Engineer: Our target is a polymerase nucleotidyl transferase domain-containing protein from Betaproteobacteria. The site mixes greasy helical side chains with charged residues and exposed backbone. How does a 70-residue minibinder cover the nonpolar part while satisfying the polar groups around it?

The target sequence is: MGTLDTLHSKRKEILDTAARHGARNVRVFGSVARGSDTDESDIDLLVEFEPDRSLYDLVGLQLDIESLLGRRADVVTEGSLSTYLRERVLAEAFPL

The starting binder is: SEEELLERIREYLRKHLPPEVIEAIKESAGSPEGRERFRKEFGSFFYEFFGSSFDERDFELIFDVFKEEQ

Analyst: We can compare each mutant with the working design, the best one so far. Every structure and every effect on the interface here is computed, not measured.

Engineer: Take L5Y. The binder's L5, in helix 1, rests against target Y56 and V59.

Analyst: It is predicted to be neutral, so leucine stays. Tyrosine keeps those contacts, reaches target G60 and L63, and hydrogen-bonds to the backbone of Y56 and G60. Binder Y12 loses target V59, which may offset the additions.

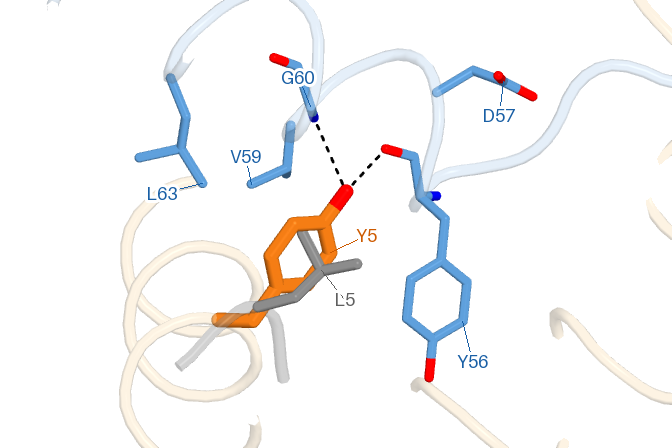
L5Y beside target Y56, V59, G60 and L63, with the old side chain gray, the new one orange and target residues blue. Here and below, any dashes link polar atoms that lie close in one sampled model; the text counts only contacts that most of the models share.

Engineer: What about L13H? That helix 1 leucine lies against target L55.

Analyst: The mutation is expected to hurt. Histidine still meets L55, but its polar ring is probably a poorer partner for a leucine. Binder Y12 again loses target V59.

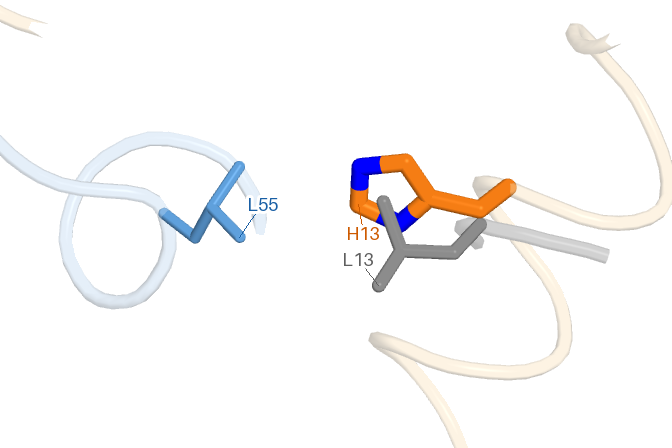
L13H next to target L55.

Engineer: And S53E? The binder's S53 sits in the loop between helices 3 and 4, grazing target D52 and R53.

Analyst: No real change is predicted. Glutamate finds no stable partner on the target, and serine had little contact to lose.

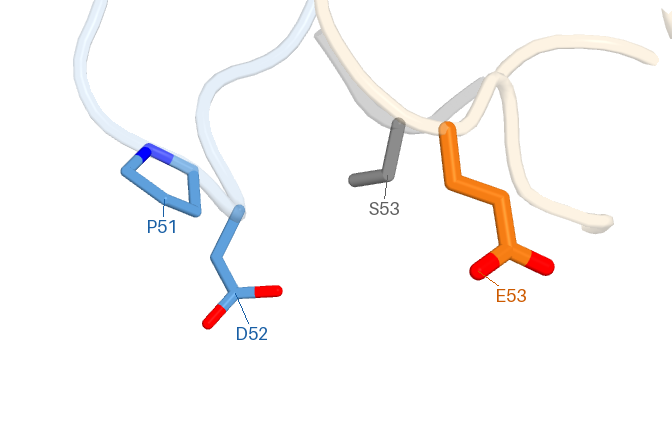
S53E with target P51 and D52.

Engineer: L5N returns to the leucine on target Y56 and V59.

Analyst: This mutant scores below the working design. Asparagine gives up both contacts and only brushes target L63. Since tyrosine is tolerated, the position seems to need a sizeable nonpolar surface.

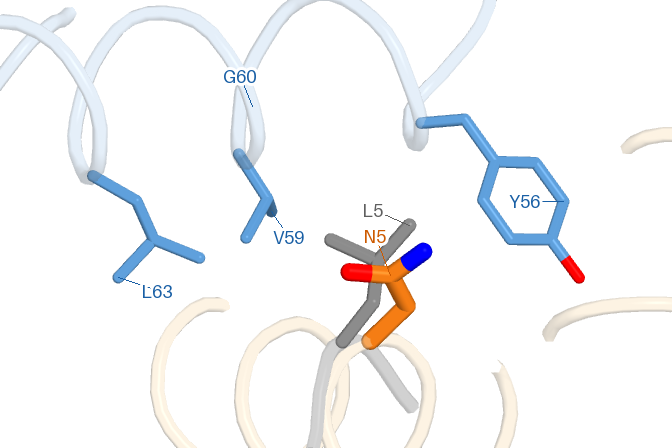
L5N among target Y56, V59, G60 and L63.

Engineer: In helix 4, binder I62 makes only glancing contact with target L55. What does I62W do?

Analyst: It brings a predicted loss. Tryptophan does settle against L55, but binder F49 loses its backbone hydrogen bond to target T77, and binder F50 comes off target L58. The large ring may crowd its surroundings.

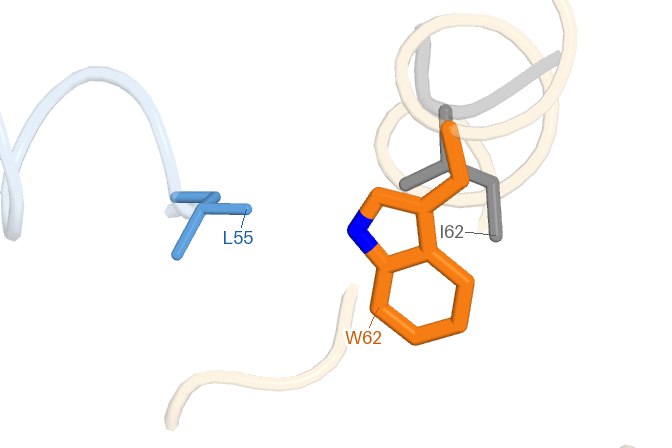
I62W beside target L55.

Engineer: And I62A, at that same isoleucine on the edge of target L55?

Analyst: That scores about level, and isoleucine stays. Alanine has no lasting target contact, while binder D58 picks up L55. The binder's F49 and F50 lose the same contacts as with tryptophan, so those losses alone cannot explain tryptophan's penalty. Excess bulk is the likelier cause.

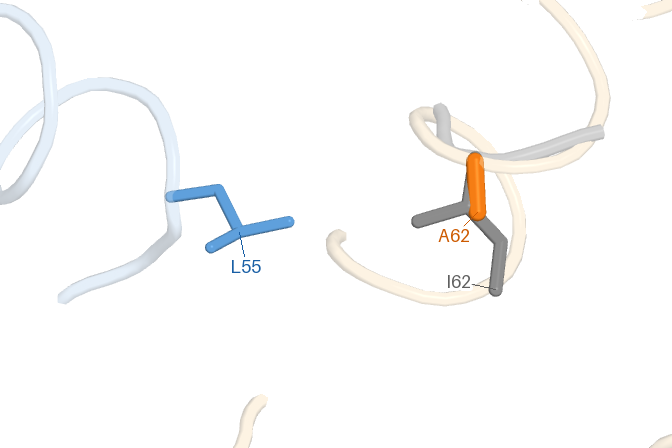
I62A near target L55.

Engineer: How does L13F fare, replacing the leucine that touches target L55?

Analyst: It is predicted to be deleterious. Phenylalanine still contacts L55, and binder Y12 slips off target V59. Both a polar ring and a nonpolar ring cost something here, which suggests that leucine's shape matters beyond its greasiness.

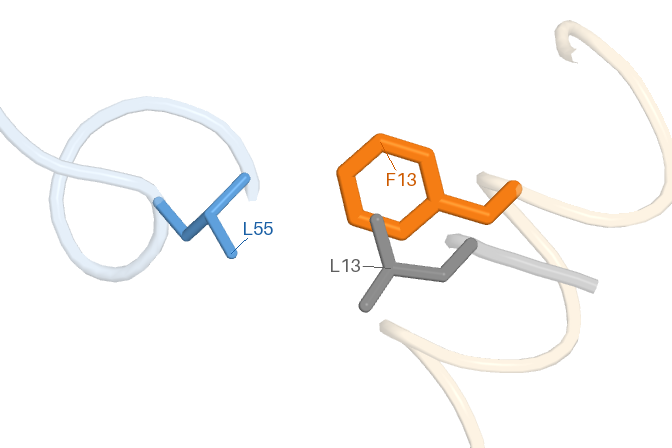
L13F against target L55.

Engineer: Next is S53A, at the loop serine that skims target D52 and R53.

Analyst: A large predicted gain makes this the working design. Alanine nestles against target F49, and its backbone hydrogen-bonds to that of target L55. Binder S52 also reaches target F49 and pairs with the backbone of target R53. Binder L5 loses target V59, and binder L13 and L61 lose L55, so the pose shifts. A small nonpolar side chain probably lets the loop lie close enough for backbone pairing.

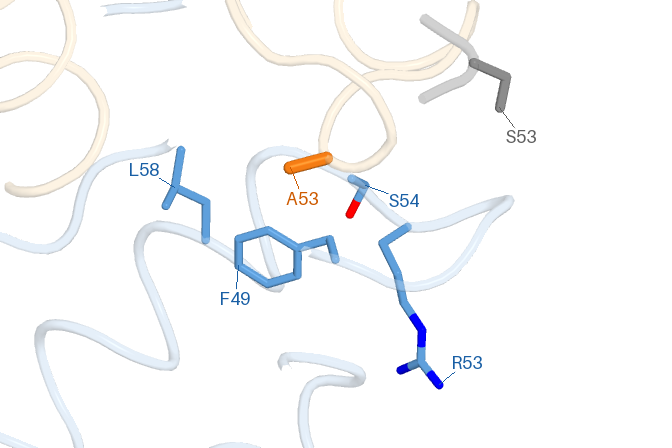
S53A with target F49, R53, S54 and L58, the old binder laid onto the new pose.

Engineer: Now R57T/D58L, in helix 4. Binder R57 has no regular partner, while D58 touches target S54 and L55 and hydrogen-bonds to the L55 backbone.

Analyst: The pair scores far below the working design. Threonine makes no steady contact. Leucine touches target L55 and Y56, but its side chain cannot accept a hydrogen bond. Leaving that backbone group unsatisfied is a plausible cost, though the mutations are not separated.

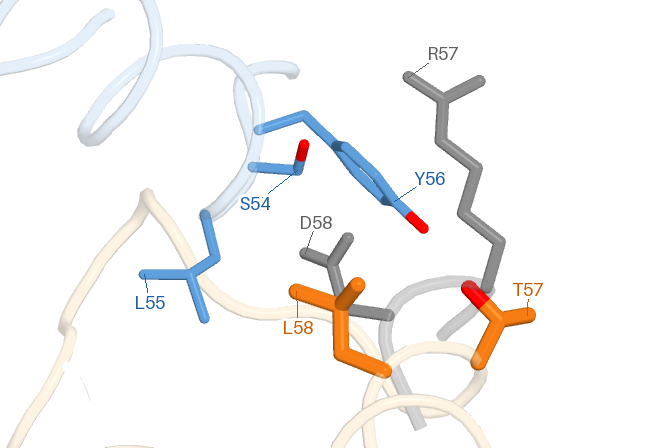
R57T/D58L near target S54, L55 and Y56.

Engineer: What of R8K? In helix 1, binder R8 leans on target L63 and forms a salt bridge with E66.

Analyst: The prediction is essentially unchanged, and arginine is kept. Lysine holds on to L63 without the salt bridge, suggesting that this charge pair contributes little.

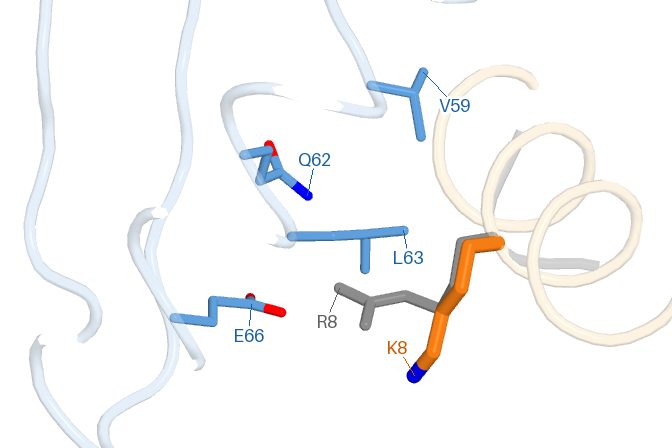
R8K with target V59, Q62, L63 and E66.

Engineer: Then D55E, where the binder's loop aspartate sits against target S54.

Analyst: It is predicted to be neutral and is not adopted. Glutamate keeps the same charge and the same contact, so the extra length appears to matter little.

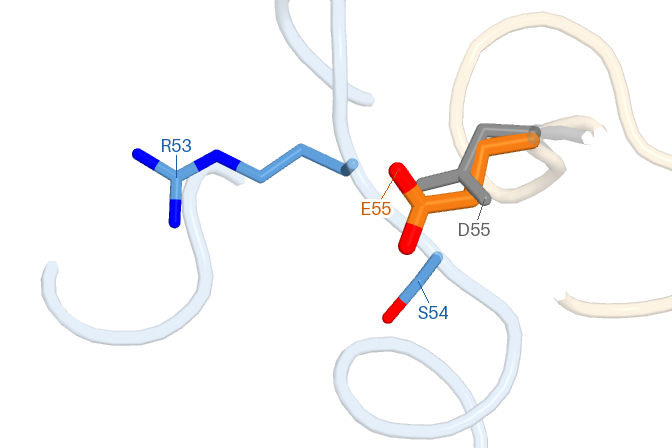
D55E beside target R53 and S54.

Engineer: Consider L6Q/F54Y. Binder L6, in helix 1, just brushes target Y56. Binder F54, in the loop, rests on target L55 and pairs backbones with R53.

Analyst: Together they are expected to hurt badly. Glutamine gains a hydrogen bond to Y56, but tyrosine only grazes target R53 and S54, losing both the backbone pairing and the L55 contact. A displaced loop could explain it, although the glutamine may share the blame.

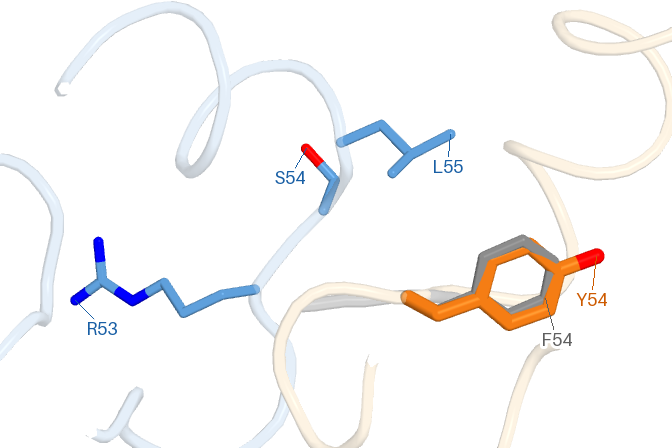
F54Y with target R53, S54 and L55.

Engineer: What happens with A53K? The binder's alanine touches target F49 and bonds to the L55 backbone.

Analyst: There is a large predicted loss. Lysine gives up both and pairs with the backbone of target P51 instead, while binder S52 comes off target F49. The long, charged side chain seems unable to take alanine's place, forcing the loop into another arrangement.

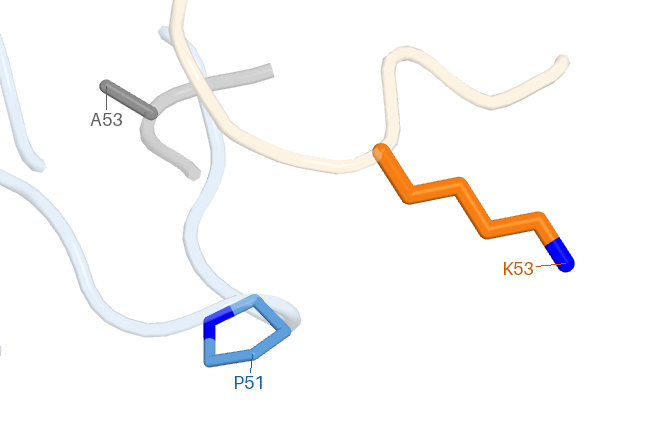
A53K near target P51, the old binder laid onto the new pose.

Engineer: And Y12I? This helix 1 tyrosine covers target L58, V59 and Q62 and hydrogen-bonds to the V75 backbone.

Analyst: That mutant falls far below the working design in the predictions. Isoleucine keeps the packing partners but has no hydroxyl to offer V75. Binder I9 also loses target Y56, and binder R8 ends up near the like-charged target R72. Tyrosine probably suits the spot by both covering the helix and reaching the strand.

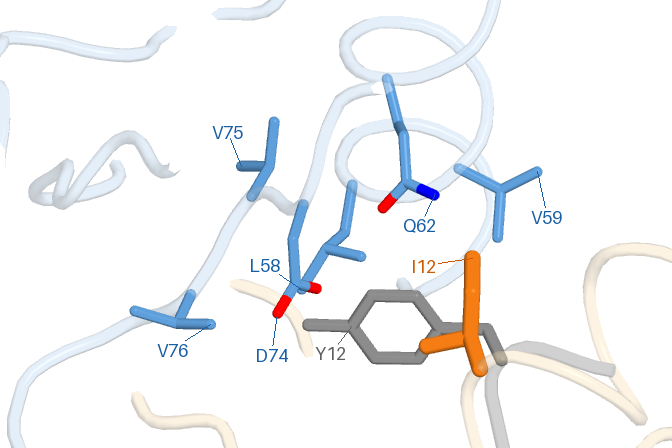
Y12I among target L58, V59, Q62 and V75.

Engineer: Take E4Y/S52G. Binder E4, in helix 1, has no steady target contact. Binder S52 touches target F49 and pairs with the R53 backbone.

Analyst: The pair is predicted to be beneficial, and both mutations join S53A in the working design. Tyrosine lands on target L63, while glycine gives up target F49 but keeps the backbone bond. Binder L61 regains target L55 as binder F54 loses it. Added nonpolar coverage or a more easily bent loop could be responsible, and neither mutation is tested alone.

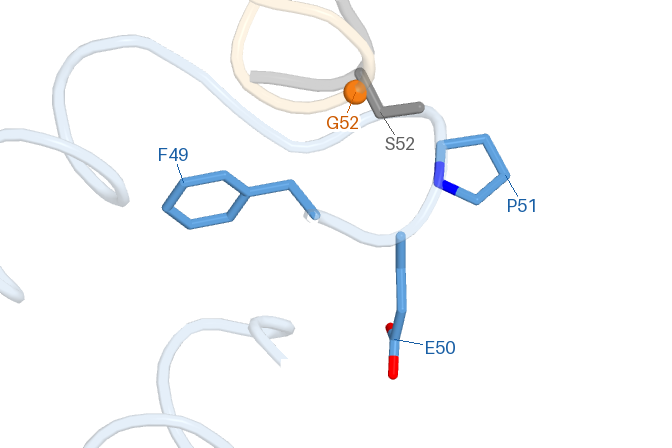
S52G with target F49, E50 and P51.

Engineer: How about E48S/D55Q? Binder E48, in helix 3, skims target G79, and binder D55 now lies near the like-charged target D52.

Analyst: No net effect is predicted, so neither is carried forward. Serine still skims G79. Glutamine removes the charge clash and hydrogen-bonds to the backbone of target D52 and R53. That looks favorable, and the contacts do not explain why the pair brings no gain.

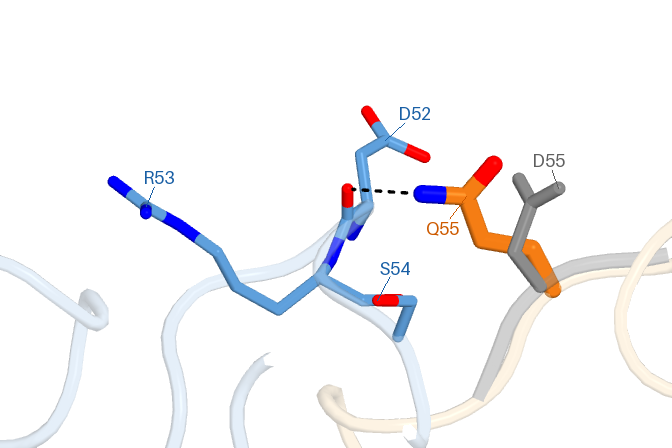
D55Q beside target D52, R53 and S54.

Engineer: Next, F49Y/F50Q in helix 3. The binder's F49 touches target S80, and its backbone hydrogen-bonds to T77 and S80. Its F50 lies on target L55 and L58.

Analyst: This comes out as a large predicted loss. Tyrosine preserves the old contacts, but glutamine keeps only L55, and binder G52 and A53 lose their backbone bonds to the target. I suspect the polar amide on a leucine patch, with the loop disturbed as a result, but the pair cannot establish that.

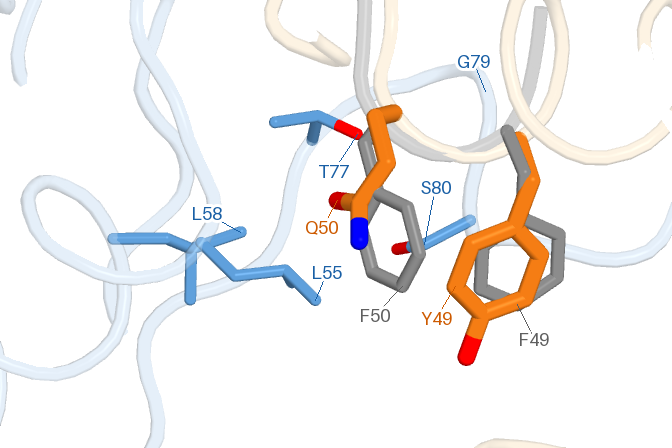
F49Y/F50Q with target L55, L58, T77, G79 and S80.

Engineer: And A53I, replacing the alanine that sits on target F49 and pairs with the L55 backbone?

Analyst: It is expected to hurt. Isoleucine touches target F49, R53 and S54, yet the bond to L55 disappears, as do the backbone bonds from binder G52 and F54 to target R53. Even a nonpolar side chain can apparently hold the loop too far out if it is bulky.

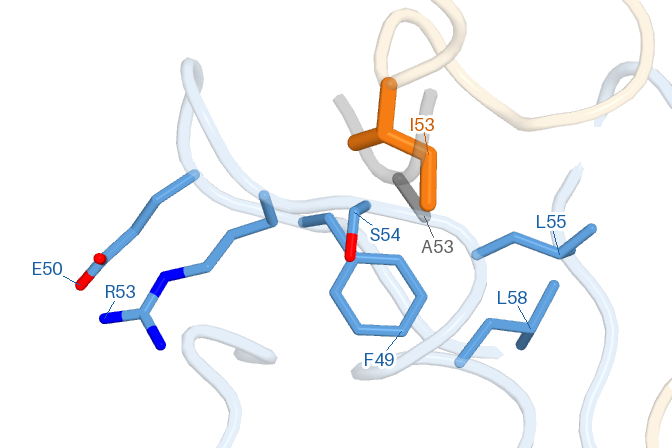
A53I among target F49, R53, S54 and L55.

Engineer: Which design comes out best overall?

Analyst: The one carrying E4Y/S52G/S53A. It scores far above the start and has a confidently predicted interface, though whether it really binds is unknown.

Its sequence is: SEEYLLERIREYLRKHLPPEVIEAIKESAGSPEGRERFRKEFGSFFYEFFGGAFDERDFELIFDVFKEEQ

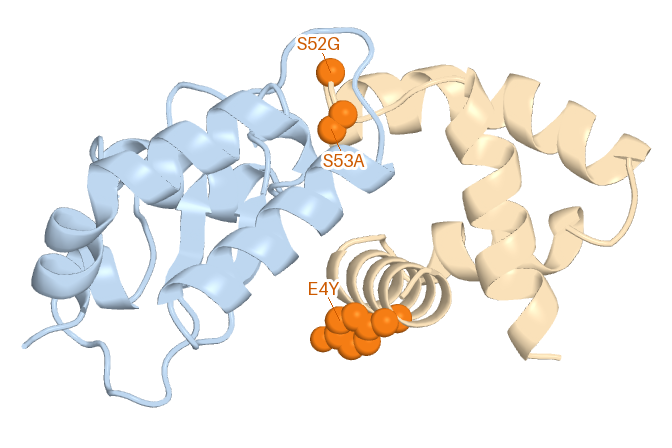
The final complex, with the target pale blue, the binder pale orange and the side chains that differ from the start as orange spheres.

Engineer: So what does this target want from a binder?

Analyst: The predictions favor nonpolar coverage of the target helix from L55 to L63, with hydrogen bonds to the backbone around it. In binder helix 1, that means leucine or tyrosine at 5, leucine at 13, and tyrosine at 12 to reach target V75. Binder I9 adds packing, while K15 and H16 meet target D74, though those positions are untested. Binder F49 holds target T77 and S80 through its backbone.

In the binder's loop, they favor alanine at 53, which appears to let residues 52 to 54 pair with the backbone of target R53 and L55. Tyrosine at 4 with glycine at 52 is favored as a pair. Keeping F50, F54 and D58 also looks sensible, though that evidence comes from double mutants.

On the binder, the predictions argue against bulky or charged side chains at 53, rings at 13, a small polar residue at 5, isoleucine at 12 and tryptophan at 62. Positions 8, 48 and 55 appear tolerant. Added contacts do not reliably bring a predicted gain, especially when they displace the loop's backbone hydrogen bonds.